# A minibinder on the surface of a Uma2 family endonuclease

The surface this minibinder covers joins a few strands to a neighbouring helix on its target, a Uma2 family endonuclease from Actinoplanes. The binder meets it with helices 3 and 4 and the loop between them. Every structure and binding outcome here is a computer prediction, with nothing measured.

Target: MIDSVLDHSQPWTAEEYLALGETLSRVDLIDGAIWSGPRGEPAHQAVVGALVSAIHPAAKAAHLHALHYINVSLGPETILGPDLVVASYPSTSSAASVSPAPSASPAAASTTSGSPDASSTLRASGTSGTLRTSGVSGSFADFGFEAAEVALVGEVVSANTVAVDRVLRMHLYAAAGIPWYLLVEPKLPGFGSVRLRLLRRKGSRYVEAAVAVHGQTLTARQPFPFALDTTSLLPGAQP

Starting binder: GAKEEAKAVLREAFRTGDTAKGQAELQAVIEKYQNSPDLVENMRLTFESLEQMVAQGIKTPRNLDHLLQIVDQMAS

The predicted pose of the binder on its target:
């Protein structure tokens, strides 16, 4: 059987890519090509989890959401799933939604309580600045964030991703206008130590704004006030 | 110069899929021009991204264009 999904030639449209759902582990769409890699080893996933947990209270205090493995649209045929996304919701859904996209999360119950804010404002203005309306059929807001909604992306480097995280993804994030990039660089192999590099976008590239080597705490005032203790990010770290 | 020769290496490795030959050719570019350590590292990482692209059967020319832009934006 020749199925366009199973025997699909490149390039892929964003619509075709999003229709795959959760069928692939760590996949990115880059100018219509699907880039894939293995699932990160358990230690990599533990560092990602610790990172998201550590930054979440500071992001929340800044009225931002820290999420992991969420799609970010960088262009019409470019959708990446960074390890960390810190972004603003234009409005938080409170519905007990079964939506596969995080932008329509069922855990955000306040927007379905009959509140007129999301419904009346969105209907009056056409959209809430998300891609949930007729302007973009099949709205990306059901699947992730637009680059303009993102304050910070982060990547935890693994042995498989050194080149991609330091070169290709960095280039793509900067070109899409994402203002901050956090590189989390564990010592490989073994994850025995970690370095943090906070990068600020200047034009089409990033410059290093702050660094913390293992044993230090990375502190930042931009994109929002936060502190990340390098020792707390390693697998098996105690709070 | 080094950037134009590196881009030619990337283009040919993309066209043929012969990344082993491309890696050897890139090493020759690096040695010929005695490039700065930062330029050498960025060229190496850019070619490793191409190797992943080829290994995964990615034939989309716009993906190559990203790698060529990265080479063009390198300092030196």
């Amino acid at each position: 059987m020749i199925d366009s999904v199973l025997d699909h030639s490149q390039p892929w449209t964003a619509e075709e890519y999003l229709a795959l759902g959760e069928t692939l582990s760590r996949v990115d769409l880059i100018d219509g090509a699907i880039w894939s890699g293995p699932r990160g080893e358990p230690a990599h996933q533990a560092v990602v989890g610790a990172l998201v947990s550590a930054i979440h209270p500071a992001a929340k205090a800044a009225h931002l959401h820290a999420l992991h493995y969420i799609n970010v649209s960088l262009g019409p045929e470019t959708i990446l799933g960074p390890d960390l996304v810190v972004a603003s919701y234009p409005s938080t859904s409170s519905a007990a939604s079964v939506s596969p996209a995080p932008s329509a999360s069922p855990a955000a119950a306040s927007t379905t309580s009959g509140s007129p804010d999301a419904s009346s404002t969105l209907r009056a203005s056409g959209t809430s600045g998300t891609l949930r309306t007729s302007g973009v059929s099949g709205s990306f807001a059901d699947f992730g964030f637009e680059a303009a909604e993102v304050a910070l992306v982060g990547e935890v480097v693994s042995a498989n991703t050194v080149a991609v995280d330091r070169v290709l993804r960095m280039h793509l994030y900067a070109a899409a206008g994402i203002p901050w990039y956090l590189l989390v660089e564990p010592k490989l192999p073994g994850f025995g130590s970690v370095r943090l590099r906070l990068l600020r976008r200047k034009g089409s590239r990033y410059v290093e704004a702050a660094v913390a080597v293992h044993g230090q705490t990375l502190t930042a005032r931009q994109p929002f006030p936060f502190a990340l203790d390098t020792t707390s990010l390693l697998p098996g770290a105690q709070p | 110069g080094a950037k134009e020769e590196a881009k030619a290496v990337l283009r040919e490795a993309f066209r043929t899929g012969d990344t082993a030959k491309g890696q050897a050719e890139l090493q020759a570019v690096i040695e010929k021009y005695q490039n700065s350590p930062d330029l050498v590292e960025n060229m190496r990482l850019t070619f490793e991204s191409l190797e992943q692209m080829v290994a995964q059967g990615i034939k989309t020319p716009r993906n190559l264009d990203h790698l060529l832009q990265i080479v063009d934006q390198m300092a030196s």

Each variant makes one swap in the current lead, the best binder so far, and is compared with it.

## The end of helix 3, the loop and helix 4

Binder Q56, in helix 3, rests against target S36 and hydrogen-bonds to its backbone. Does Q56G cost us anything in binding?

Result: Yes, predicted binding falls sharply. Glycine keeps no lasting contact with the target, and the missing polar link is the likely cause.

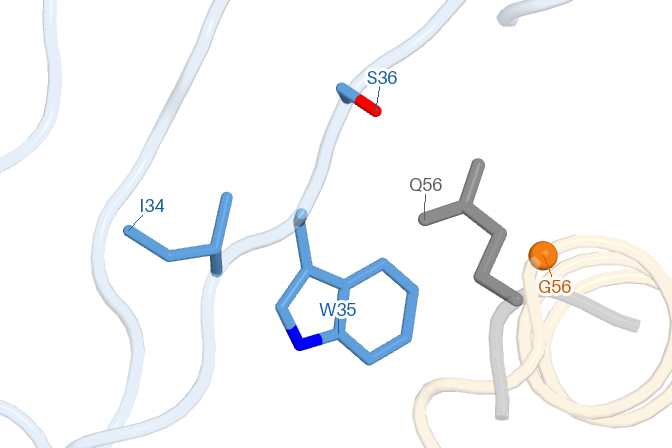
Q56G beside target I34, W35 and S36, with the old side chain gray, the new one orange and target residues blue. Only one of the repeated predictions is pictured each time, with dashes for its possible hydrogen bonds; the text follows the consensus of the predictions, so the two can differ.

Binder L67, in helix 4, only grazes target L168. How should L67W rank against the current lead?

Result: Far below it in predicted binding. No reliable bound arrangement emerges, so we can only guess that tryptophan is too bulky here.

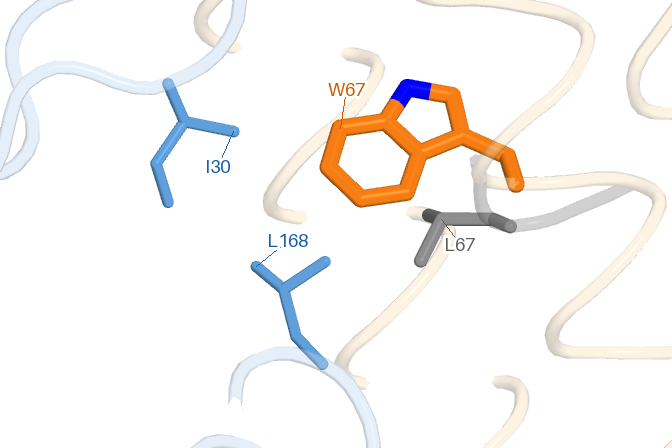
L67W with target I30 and L168.

Binder K59 sits in the loop, without any persistent target contact. Is K59V likely to make the binder stickier?

Result: No, it is predicted to be much less sticky, and its placement on the target becomes uncertain. The contacts do not explain this, though a branched valine might disturb the loop's shape.

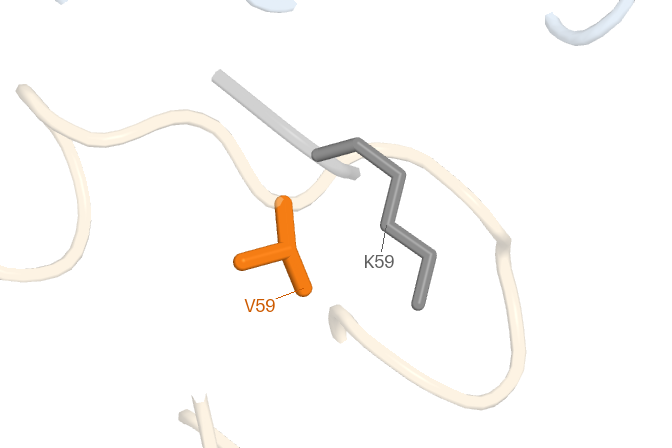
K59V, with no target residue near enough to be drawn.

Binder N63, in helix 4, lies against target I30 and W35, hydrogen-bonding to the I30 backbone and to W35. Do we lose any binding with N63I?

Result: No, predicted binding improves, and this variant becomes the current lead. Isoleucine gives up the hydrogen bonds but still nestles against I30 and W35, whose greasy surfaces probably favor a nonpolar partner. Elsewhere, binder Q73 gains a hydrogen bond to target S204, while binder I70 leaves target L168.

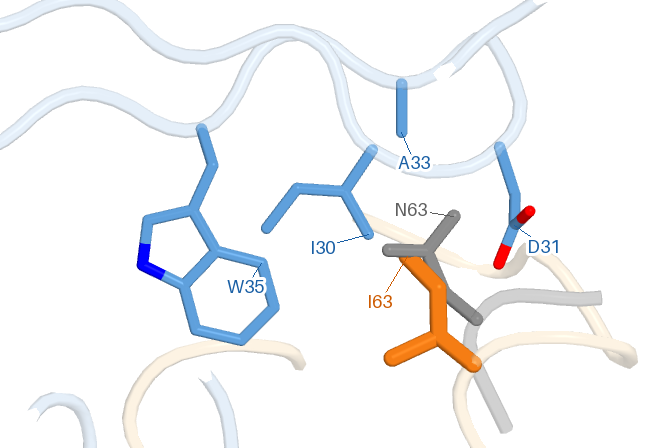
N63I among target I30, D31, A33 and W35.

Farther along helix 4, Q73 now hydrogen-bonds to target S204, leans on target R205 and bonds to it through the backbone. Where should Q73L rank?

Result: About level in predicted binding, so we keep the current lead. Leucine merely brushes target H171, S204 and R205, suggesting that glutamine's bonds add little.

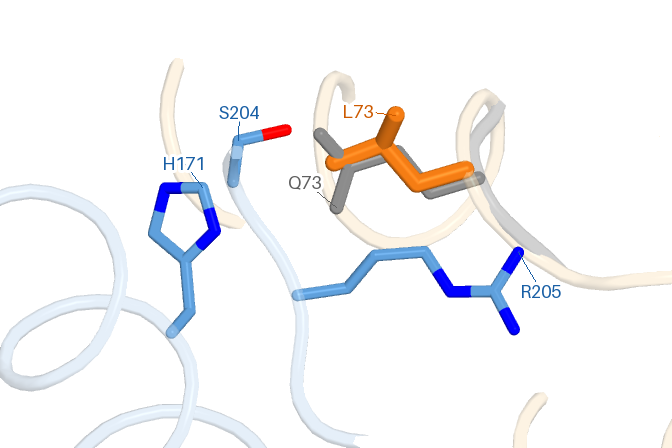
Q73L near target H171, S204 and R205.

Binder I70, also in helix 4, presses on target V167 and H171. Should we expect a stickier binder from I70S?

Result: No, it is likely less sticky. Serine hardly reaches V167, and binder L45 loses that target residue too. New contacts from binder T46, S49 and L67 apparently cannot make up for the lost hydrophobic cover.

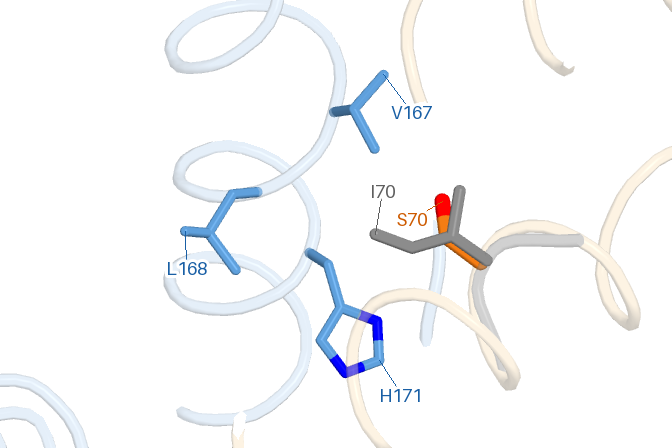
I70S opposite target V167, L168 and H171.

## Helix 3 at the target strand

In the current lead, binder Q56 hydrogen-bonds to both the backbone and the side chain of target S36. Is there a binding cost to Q56E?

Result: Yes, binding is predicted to weaken. Glutamate keeps only the backbone bond, and binder Q52 trades its bond to the target N160 backbone for contact with W35. Glutamine can donate and accept hydrogen bonds, whereas charged glutamate only accepts, which may explain the difference.

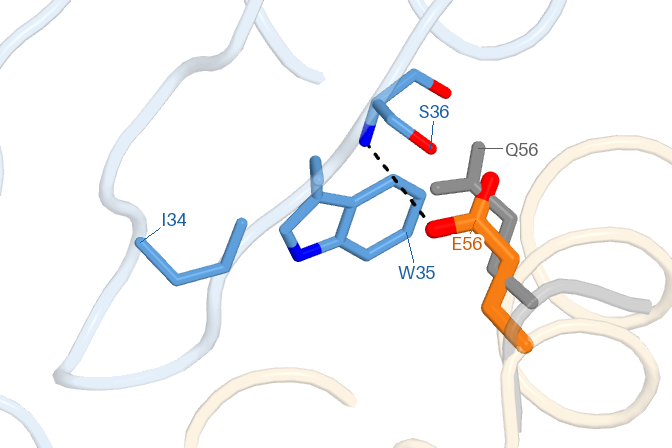
Q56E beside target I34, W35 and S36.

Starting again from glutamine and its bonds to target S36, how should Q56V rank?

Result: Far below the current lead in predicted binding. Valine just skims target Q10 and I34, and binder I58 and I63 both lose target W35. Together, glycine, glutamate and valine suggest that this position needs a long polar side chain, preferably neutral, to reach S36.

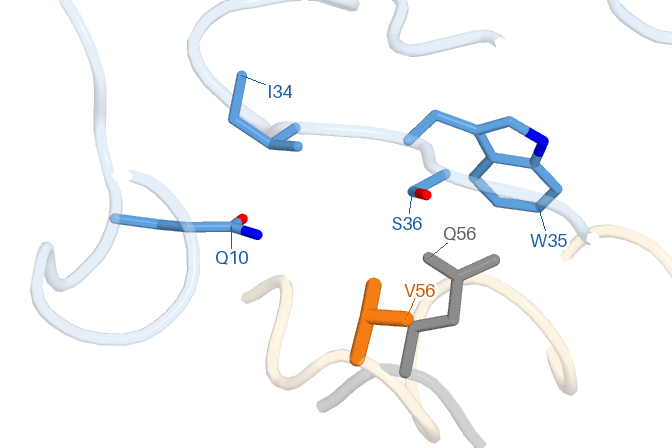
Q56V with target Q10, I34, W35 and S36.

## Across target D31 and the target helix

Binder H66, in helix 4, hydrogen-bonds to target D31 and H171 and sits against H171 and L172. Is H66F likely to be stickier?

Result: No, it is likely far less sticky. Phenylalanine contacts target L168, H171 and L172, but its ring cannot form histidine's hydrogen bonds, plausibly leaving D31 short of a partner. Binder R62 also loses its salt bridge to target E77, and binder I63 slips off target W35.

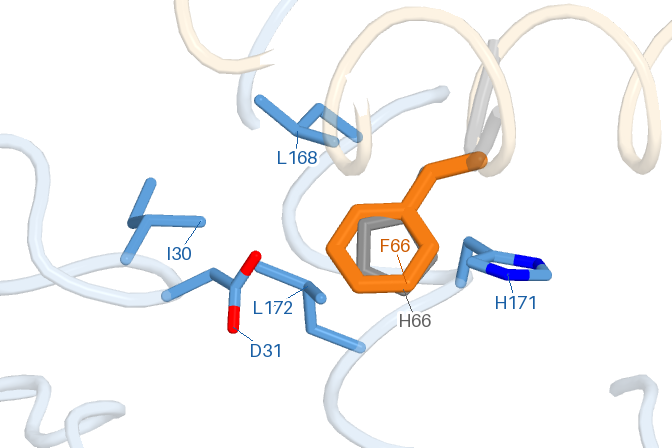
H66F among target I30, D31, L168, H171 and L172.

Binder E48, in helix 3, rests on target A163. Does reversing its charge with E48K cost any binding?

Result: No, predicted binding holds, and the current lead stays. Lysine touches A163 too, so this contact probably depends little on charge.

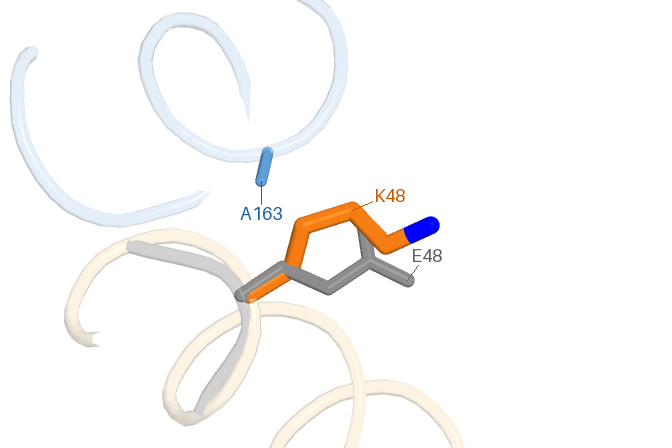
E48K next to target A163.

Back at binder H66, with its bonds to target D31 and H171, where should H66Y rank?

Result: Roughly level in predicted binding, so histidine stays. Tyrosine lies against target D31, L168, H171 and L172 and hydrogen-bonds to D31. It differs from phenylalanine only by a hydroxyl, which points to the D31 bond as the important one. The bond to H171 and the bridge from binder R62 to target E77 both disappear without evident cost.

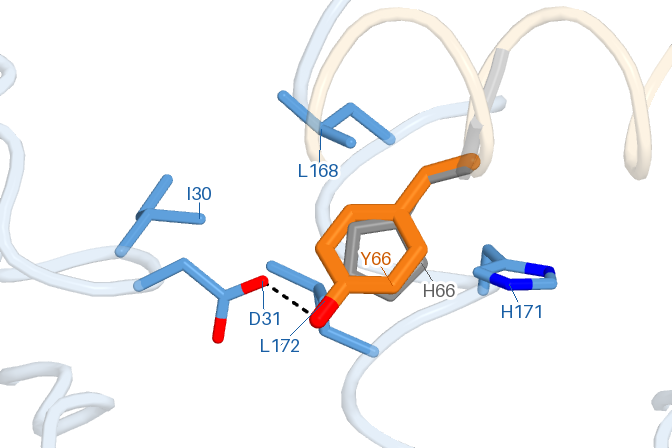
H66Y among target I30, D31, L168, H171 and L172.

That binder arginine, R62 in helix 4, leans on target D31 as well as pairing with E77. Is R62H likely to add stickiness?

Result: No, predicted binding is much weaker. Histidine keeps the D31 contact but loses the salt bridge. Since H66Y tolerates losing that bridge, it is an incomplete explanation. Arginine's length or its positive charge near these acidic residues may matter more broadly.

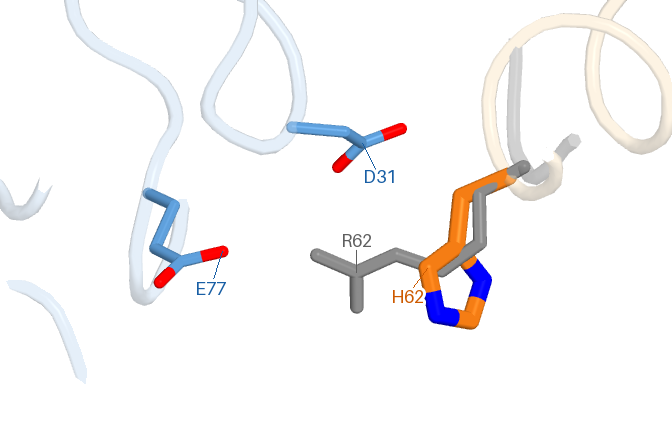
R62H with target D31 and E77.

We return to binder I70, lying on target V167 and H171. Does I70D cost us binding?

Result: Yes, the predicted loss is large. Aspartate touches both residues and even hydrogen-bonds to H171, while binder L45 again loses V167. Burying a charge beside valine is probably expensive, which would explain why it fares worse than neutral serine.

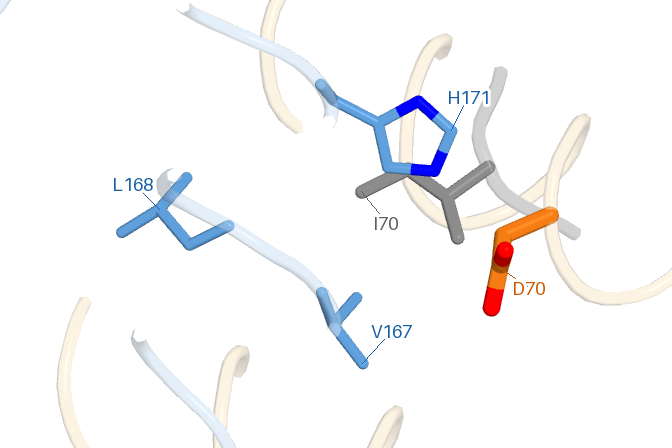
I70D opposite target V167, L168 and H171.

## The middle of helix 3

Binder S49 makes only glancing contact with target W35, A163, V164, V167 and L168. How should S49V rank?

Result: Above the current lead in predicted binding, and it takes over. Valine settles against W35, A163, V167 and L168. It likely fills a hydrophobic hollow between strand and helix that serine leaves partly empty.

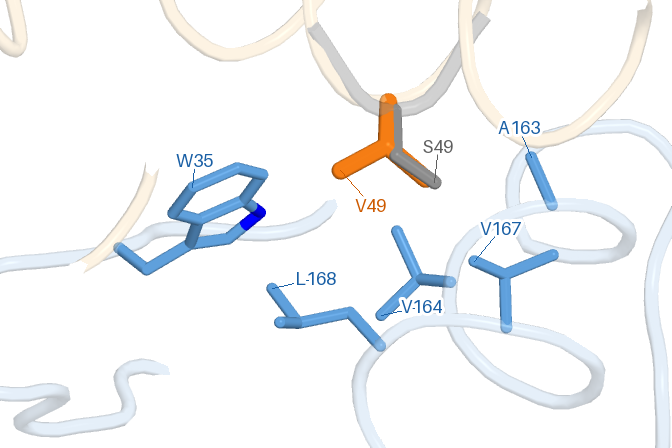
S49V among target W35, A163, V164, V167 and L168.

Next door, binder E48 still rests on target A163. Is E48D likely to make the binder stickier?

Result: No, predicted binding is about unchanged, and glutamate stays. The shorter aspartate scarcely reaches A163, suggesting that the contact itself matters little.

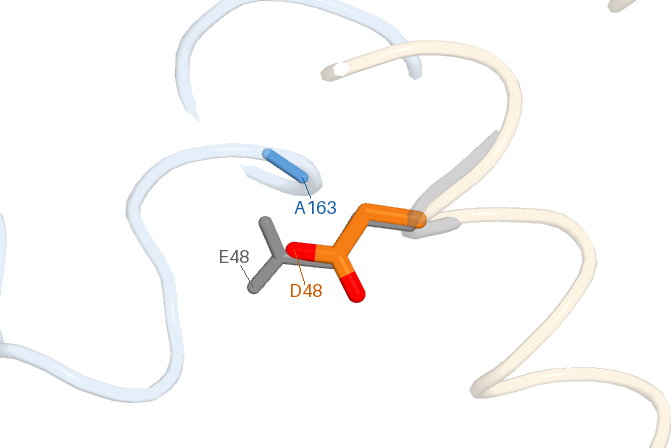
E48D next to target A163.

## The whole interface

The best design carries N63I and S49V. It is predicted to bind far better than the starting binder, with a confidently modelled interface.

Final binder: GAKEEAKAVLREAFRTGDTAKGQAELQAVIEKYQNSPDLVENMRLTFEVLEQMVAQGIKTPRILDHLLQIVDQMAS

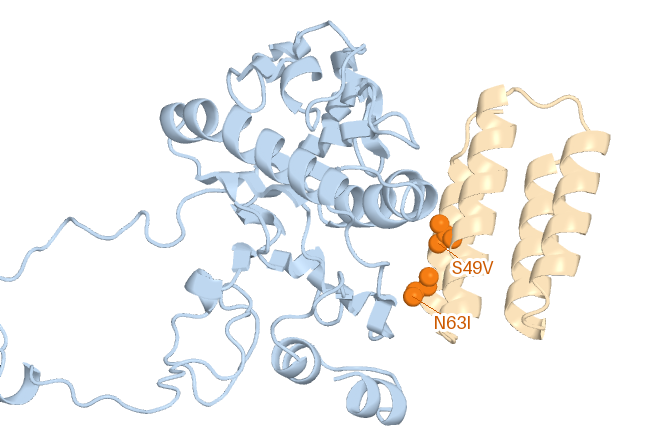
The final complex, with the target pale blue, the binder pale orange and the side chains that differ from the start as orange spheres.

The predictions favor a hydrophobic center: binder V49 between target W35 and the helix, I63 on target I30 and W35, and I70 on target V167 and H171. Binder L45, M53 and I58 extend this patch, though they are never varied.

Around that center, they favor glutamine at binder position 56 to bond with target S36, a hydrogen-bonding ring such as histidine or tyrosine at 66 for target D31, and arginine at 62. Positions 48 and 73 tolerate the swaps tried.

The predictions argue against small polar or acidic residues at 70, short or acidic ones at 56, phenylalanine at 66 and histidine at 62. They also disfavor tryptophan at 67 and valine at 59, even though the original residues there make little or no contact with the target.